User: What is the target, and where does the nanobody sit on it?

Target sequence: MCGEKSLLQEIDEVNIAMGLISLGARMQVLESETSLSRRRLLRLYKELRGCPPPKGMLPFSEDWFMSWEQNIHSSMFYNIYLYLKKTEQGRSIEMLMKTYRLYLEQCSTCSDEKPVLGLTRAWTLLRFIDCGIISRKACSVCGGGFIVTTEFIKNPFTCSLCSPPSRALKKSQVSNTGLLGTFAAPEIMTA

Starting nanobody: QGQLVESGGGLVQPGGSLRLSCADAGSDSTRIFMGWYRQAPGKERELVARIFDDGTIEYADFVKGRFTISRDNAKSTLYLQMNSLKPEDTAMYYCAKVEEDRRYRLTRYWGQGTRVTVSA

A model of the two together, with the target as the first chain:
Amino acid sequence: MCGEKSLLQEIDEVNIAMGLISLGARMQVLESETSLSRRRLLRLYKELRGCPPPKGMLPFSEDWFMSWEQNIHSSMFYNIYLYLKKTEQGRSIEMLMKTYRLYLEQCSTCSDEKPVLGLTRAWTLLRFIDCGIISRKACSVCGGGFIVTTEFIKNPFTCSLCSPPSRALKKSQVSNTGLLGTFAAPEIMTA
Amino acid sequence: QGQLVESGGGLVQPGGSLRLSCADAGSDSTRIFMGWYRQAPGKERELVARIFDDGTIEYADFVKGRFTISRDNAKSTLYLQMNSLKPEDTAMYYCAKVEEDRRYRLTRYWGQGTRVTVSA
């Protein structure tokens, strides 16, 4: 029996878990960000979603984040995150959830059922940035901030919005028009 | 503590070969990947090659088939076979790894490096 955990700490952890579950987090995120037992997380998940959580492994490579559409959405997410970190106080997990809700609002042209960037991938992105696998760099053409693989940065760097693949031109015109302002508006001077 | 120790550097002529070794002292964490990086004087550190725990391998474009990364799990050792060496390969070569703990947190570890010099 764990007798050292206060009721207030437990309530706080349950609130964090509820927020993450409602945003679609996988069990690994819940297990990493809370000290709740797996049994309690599974019960909470079932109560909130009505089904068991999806199974599978976390992404172990940054490659997904470097694909054209995925890079645009991940960069938008991270720019919002940096803006919130500069202007608000709170734990990193609270900033993640606030950032992800804002990302969903900006991504109104995505499918209503499935955004390009899921919560678990947004969480994974922050892990890769903290570890130095992924960095943010300003585009040489538009000046917008985009995520890159830290050790594979080309010079000069041209971002996914300025250099779309030909097969994506029609889709990007529709889905990304509103996103351009996001890359400019949250301009943050980083150290 | 995840200590990495490189060896095998030295002076070679253009066109020559070297084999770098990196001994991994080990840890309780799950290894995500290990890799070789290099830094020439006055330049930024760059990835040469990395190998993921599932055996997936990635090489930098400048390698162009000249280098081969491999590992020996029984000896906990990472290798870089470097063939057809050029003067521009002159750099300090570092071993690195990224590990994930049981709480899914990632940590990158670096070795102290081994020098490779390619000169006529």

Expert: The target is FlhC, a flagellar transcriptional regulator from Enterobacter cloacae subsp. cloacae. Its site is mostly helices and loops, mixing hydrophobic residues such as Phe60 and Ile133 with charged ones such as Glu62, Asp63, Arg127 and Glu151. All structures and binding effects here are computed, not observed. Numbering is sequential along each chain, and residues are the binder's unless marked as the target's.

User: Is the F52E variant going to bind worse?

Expert: Yes, far worse, the predictions say. Phe52 in CDR2 rests against target Phe60 and Ser61, whereas glutamate finds no lasting partner. A negative charge probably suits this aromatic patch poorly. The starting sequence remains the working design.

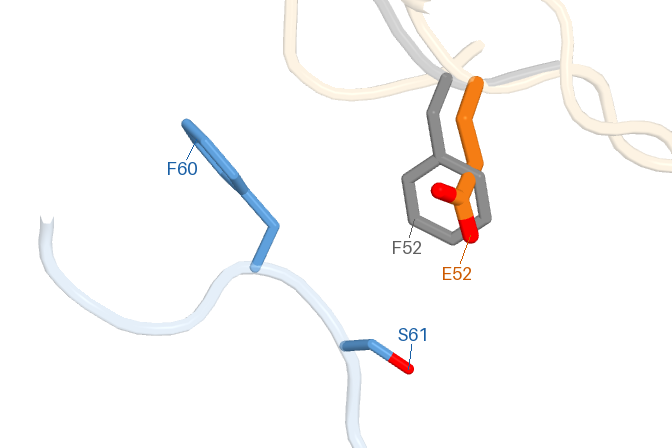
F52E beside target Phe60 and Ser61, with the old side chain gray, the new one orange and target residues blue. Here and below, any dashes link polar atoms that lie close in one sampled model; the text goes by what most predictions agree on, which may be fewer bonds.

User: How would you characterise the impact of F52A+R105E on the bound state?

Expert: It is predicted to be greatly destabilised. Alanine removes the Phe52 ring, while the CDR3 replacement reverses the charge of a residue that only grazes target Arg127. No reliable pose emerges, and neither replacement can take the blame alone.

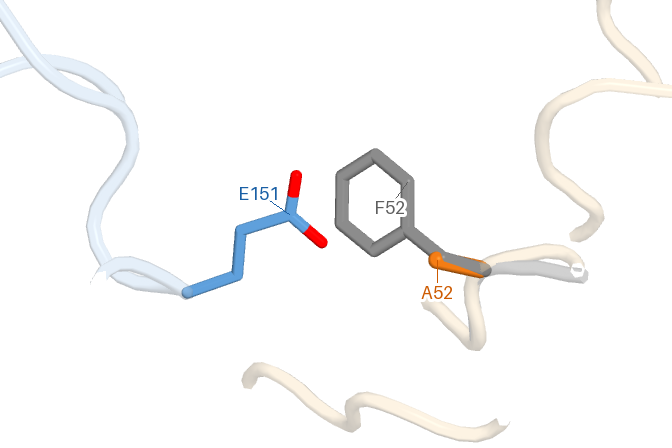
F52A with target Glu151, the old binder overlaid on the new pose.

User: Tell me whether D54M affects binding.

Expert: It seems to: predicted binding weakens sharply. Asp54 in CDR2 only brushes target Phe60, yet with methionine the binder cannot be placed confidently. So faint a contact does not explain the loss.

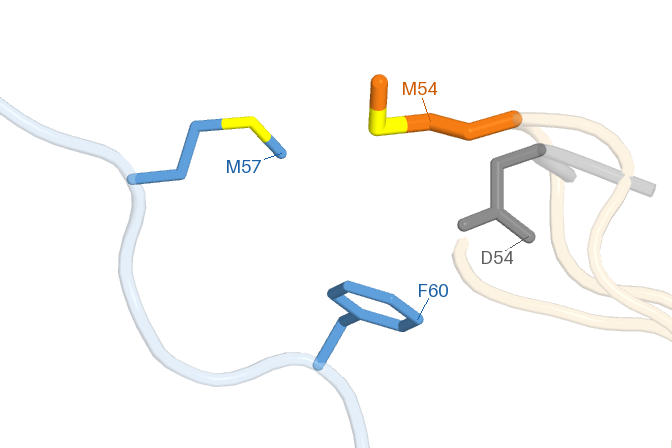
D54M with target Met57 and Phe60.

User: Is F52V+L106D a stronger or weaker binder than the working design?

Expert: Much weaker, as modelled, with no dependable pose. Besides losing the Phe52 ring, it puts a charge where Leu106 of CDR3 nestles against target Arg127, Phe128 and Cys131. Burying aspartate there is probably costly, though the two effects are not separated.

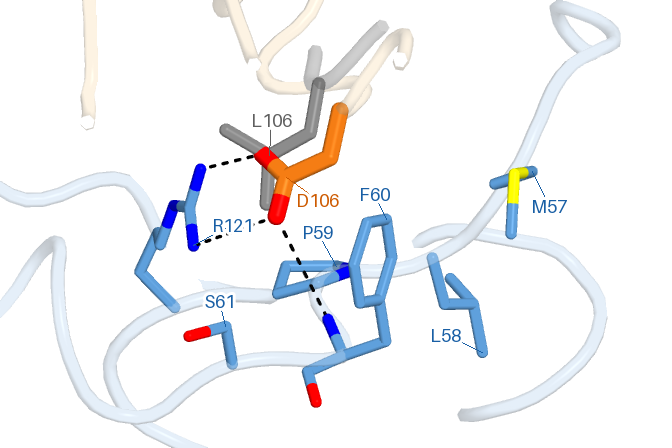
L106D with target Met57 through Ser61 and Arg121, the old binder overlaid on the new pose.

User: Does E100M give better affinity than the working design has?

Expert: No, poorer predicted affinity. Glu100 in CDR3 forms a salt bridge with target Arg127, while methionine merely skims target Leu58. New contacts elsewhere, including a bridge from Arg50 to target Asp63, apparently fail to compensate.

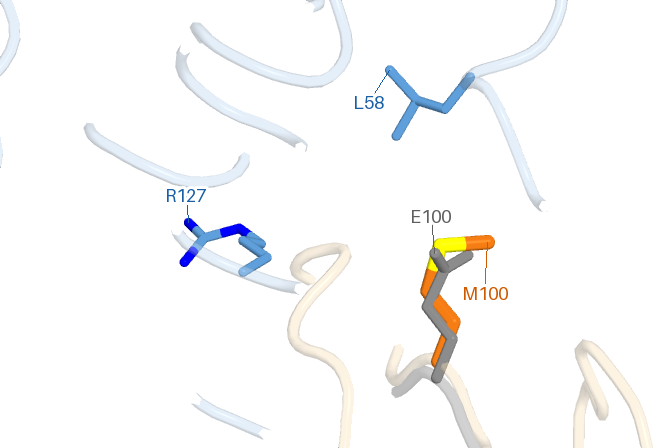
E100M with target Leu58 and Arg127.

User: Is F33Y expected to keep, gain or lose binding?

Expert: It is expected to gain binding, and becomes the working design. Either ring at this CDR1 position lies against target Ile133. Tyrosine adds a hydroxyl, but no new contact accounts for the improvement.

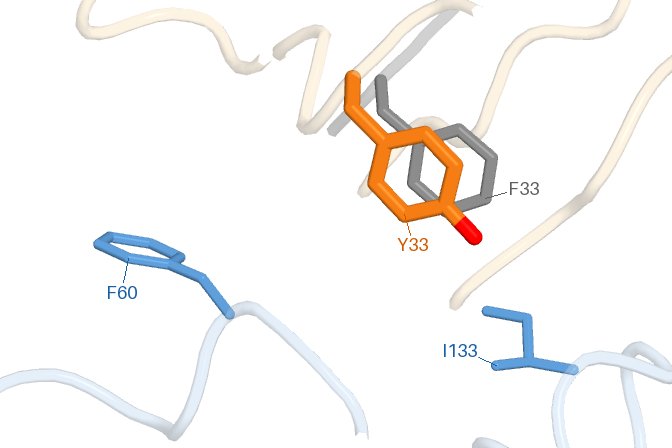
F33Y with target Phe60 and Ile133.

User: Is I32A+E58H+Y104L going to bind worse?

Expert: No, about equally in the predictions, so it is not kept. Ala32 in CDR1 loosens contact with target Phe60. In CDR2, His58 hydrogen-bonds to target Asp63, where Glu58 presents a like charge. In CDR3, Leu104 gives up tyrosine's hydrogen bond to target Glu31 but packs against target Gln28, Ser32 and Trp123. Gains and losses may cancel.

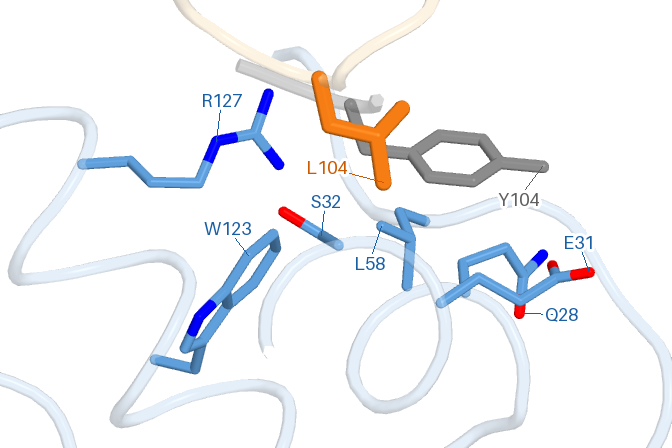
Y104L with target Gln28, Glu31, Ser32, Leu58, Trp123 and Arg127.

User: What does F52S+E58K+Y104A do to the bound state?

Expert: The modelled complex is severely destabilised, and its pose is uncertain. Lysine could in principle complement target Asp63, but two packing rings disappear: Phe52 from target Ser61, and Tyr104 from target Gln28, Glu31 and Leu58. That loss plausibly dominates.

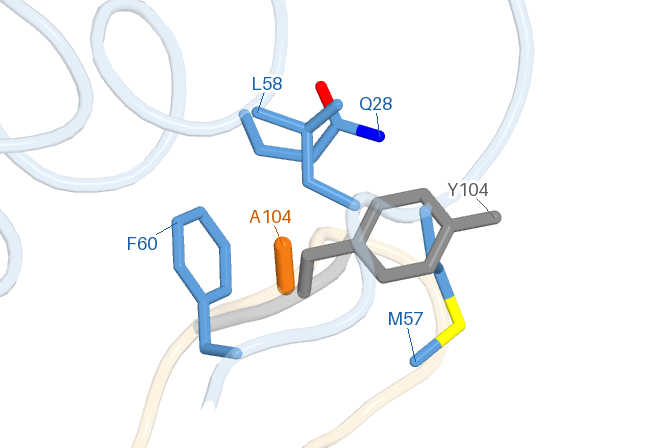
Y104A with target Gln28, Met57, Leu58 and Phe60, the old binder overlaid on the new pose.

User: Tell me whether S29A+T107S affects binding.

Expert: It seems to: computed binding improves slightly, and both replacements are carried forward. Neither position, in CDR1 and CDR3 respectively, steadily touches the target before or after, so the contacts offer no explanation.

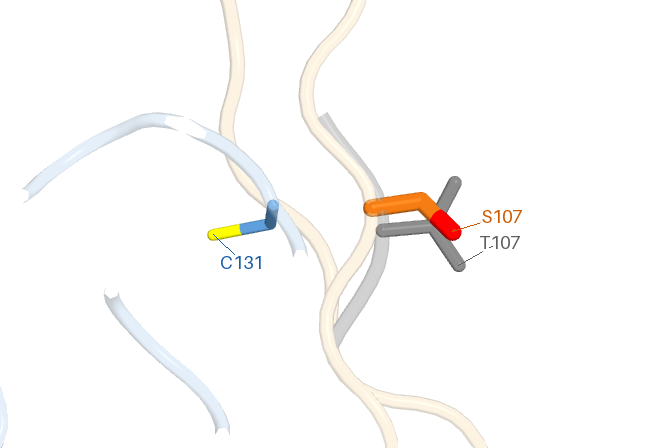
T107S with target Cys131.

User: Is E58N stronger or weaker than the working design?

Expert: Weaker, by prediction. Asparagine removes the like charge near target Asp63 and meets target Phe152. However, Val98 leaves target Ile133, and Arg108 loses its hydrogen bond to the target's Gly132 backbone. This rearrangement may cost more than the relieved repulsion returns.

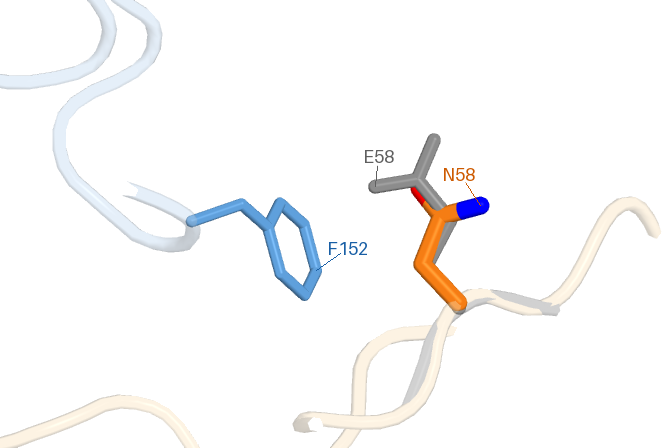
E58N with target Phe152, the old binder overlaid on the new pose.

User: Does Y33M+F52L+R108N give better affinity?

Expert: No, far poorer computed affinity. Met33 reaches target Phe60 as well as Ile133, but Leu52 keeps only a glancing contact with target Ser61. Asn108 in CDR3 engages target Cys131, forfeiting arginine's bond to target Gly132 and salt bridge with target Glu151. The missing ring and bridge are both plausible causes.

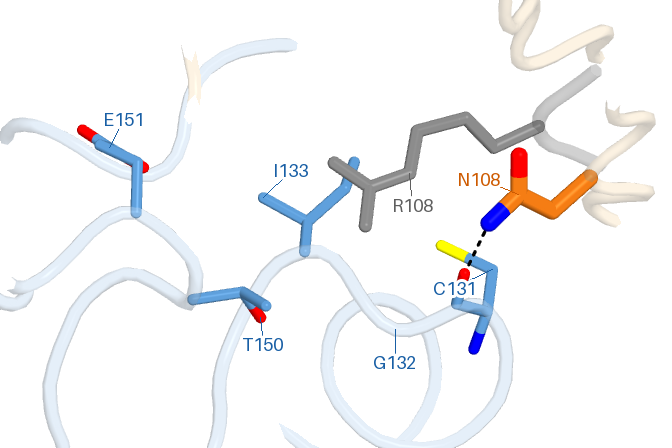
R108N with target Cys131, Gly132, Ile133, Thr150 and Glu151.

User: Should D53N keep, gain or lose binding?

Expert: It is expected to keep it. Neither aspartate nor asparagine at this CDR2 position holds a target contact, which may be why the charge matters little. The working design stays unchanged.

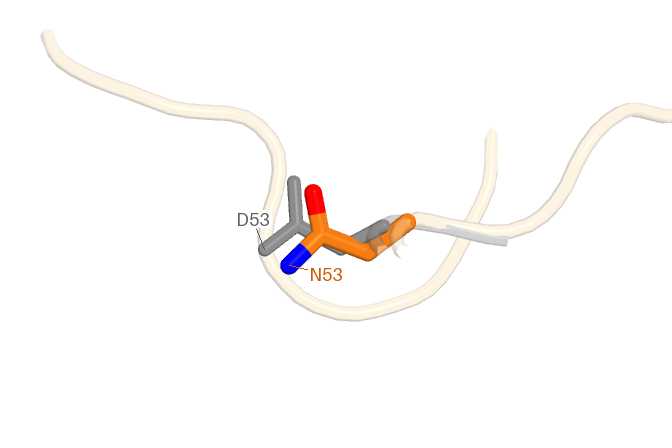
D53N, with no target residue close enough to draw.

User: Is F52L+L106E going to bind worse?

Expert: Yes, far worse in the predictions, with no trustworthy pose. As in the F52V+L106D round, the ring beside target Phe60 goes and an acid replaces the leucine against target Phe128. Longer side chains do not rescue that combination, probably because hydrophobic packing still suffers.

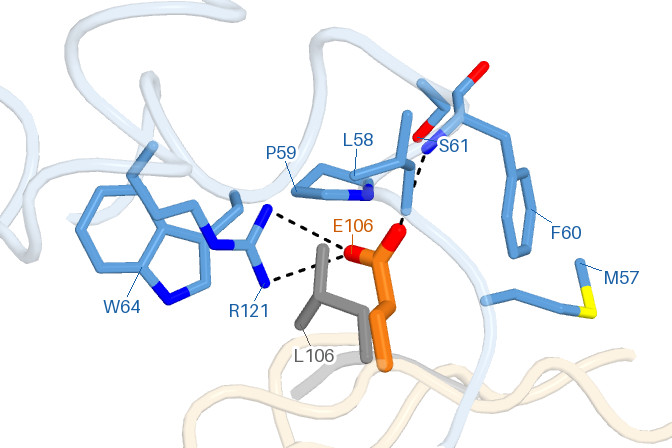
L106E with target Met57 through Ser61, Trp64 and Arg121, the old binder overlaid on the new pose.

User: How would you characterise the impact of M34Y+D101S+R102Y?

Expert: The bound state is predicted to be stabilised, and all three join the working design. None steadily contacts the target before or after. Elsewhere, Arg31 settles against target Met57 and Phe60 and bonds to the target's Leu58 backbone, while Ile32 and Tyr33 give up earlier packing. The benefit may come indirectly from reshaping CDR1 and CDR3.

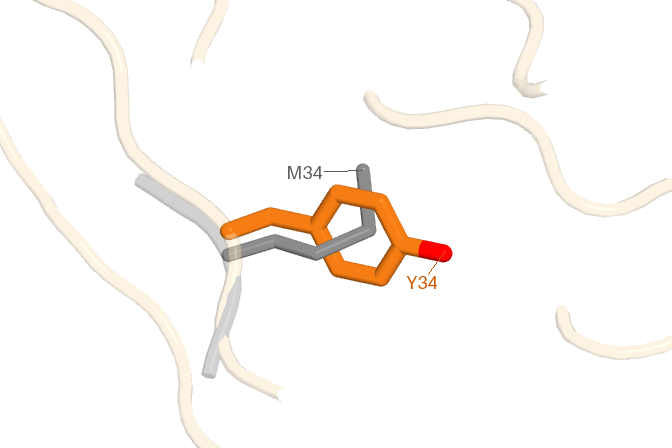
M34Y, with no target residue close enough to draw.

User: Tell me whether I32Y affects binding.

Expert: It seems to: modelled binding weakens greatly. Ile32 now hardly reaches target Phe60, yet tyrosine leaves the binder without a convincing pose. The bulky ring might distort CDR1, though the contacts cannot establish that.

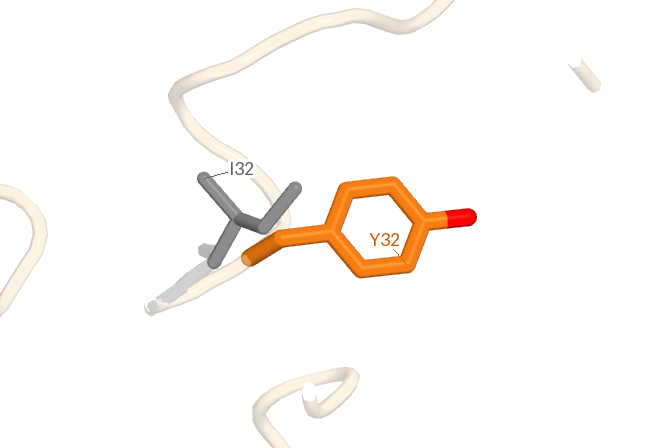
I32Y, the old binder overlaid on the new pose, with no target residue close enough to draw.

User: Is I32V a stronger or weaker binder?

Expert: Neither: it is predicted to be about on par, and is not adopted. Valine grazes target Phe60 just as isoleucine does. This position seems to tolerate shrinking better than enlargement.

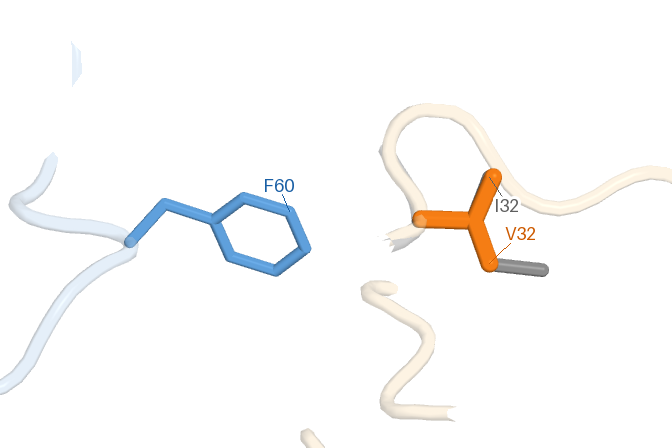
I32V with target Phe60.

User: Does R31I+E100D+Y104N give better affinity?

Expert: No, predicted affinity is far poorer, and no pose is reliable. Isoleucine cannot make Arg31's side-chain bond to target Leu58. Aspartate shortens Glu100, which now leans on target Phe60, and asparagine removes the ring against target Gln28 and Leu58. Any of these could contribute.

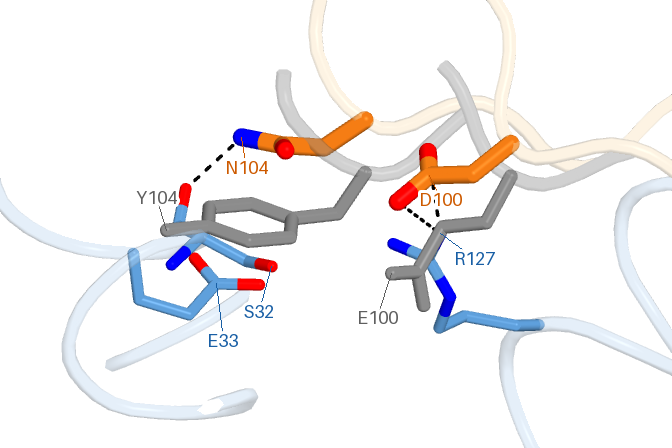
Y104N and E100D with target Ser32, Glu33 and Arg127, the old binder overlaid on the new pose.

User: Is R103K expected to keep, gain or lose binding?

Expert: It is expected to keep it. Arg103 in CDR3 hydrogen-bonds to the target backbone at Glu31, Ser32 and Thr34. Lysine preserves most of this, suggesting that either long, positive donor serves. The working design retains arginine.

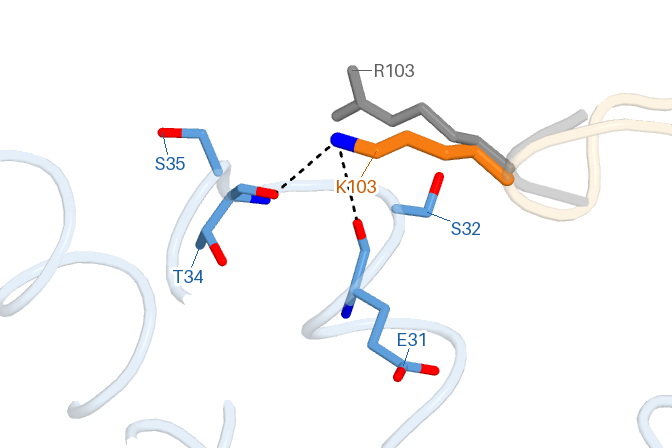
R103K with target Glu31, Ser32, Thr34 and Ser35, the old binder overlaid on the new pose.

User: Is Y33F+E58N+S101D going to bind worse?

Expert: No, about equally as computed, and it is not carried forward. Phe33 keeps contact with target Phe60 and adds target Ile133, Asn58 sheds the repulsion without finding a partner, and position 101 still makes no steady contact. Since E58N alone fares worse in its own round, its effect may depend on the surrounding sequence.

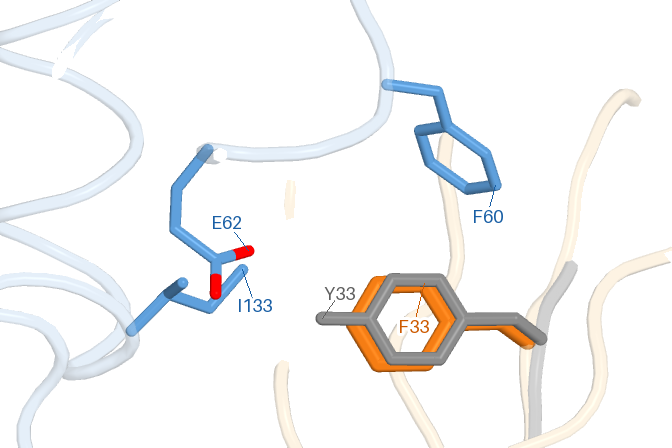
Y33F with target Phe60, Glu62 and Ile133.

User: Which design comes out best overall?

Expert: The one carrying S29A+F33Y+M34Y+D101S+R102Y+T107S. It is predicted to bind far better than the start, with a confidently modelled interface.

Final sequence: QGQLVESGGGLVQPGGSLRLSCADAGSDATRIYYGWYRQAPGKERELVARIFDDGTIEYADFVKGRFTISRDNAKSTLYLQMNSLKPEDTAMYYCAKVEESYRYRLSRYWGQGTRVTVSA

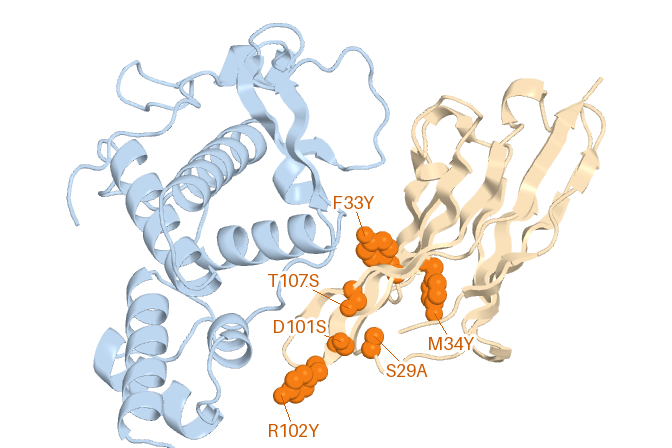
The final complex, with the target pale blue, the binder pale orange and side chains that differ from the start as orange spheres.

User: What does this target want from a binder?

Expert: The predictions favour packing around target Phe60, supplied by Arg31, Tyr33, Val98, Glu100 and Leu106, with aromatic Phe52 alongside on target Ser61. Position 104 seems to need a sizeable packing side chain, tyrosine or perhaps leucine.

They also favour long, positive side chains: Arg50 for target Glu62 and Asp63, Arg108 for target Glu151, and arginine or lysine at 103 for the target backbone. Framework residues, including Tyr37, Leu47 and Trp110, gather around target Glu151. Loop positions without direct contacts can improve predicted binding too.

The predictions argue against losing the Phe52 ring, tyrosine at 32, and methionine at 54 or 100. Acids at 106 and small residues at 104 also look unfavourable, although they appear only alongside other replacements. Removing the apparent repulsion at Glu58 brings no dependable gain.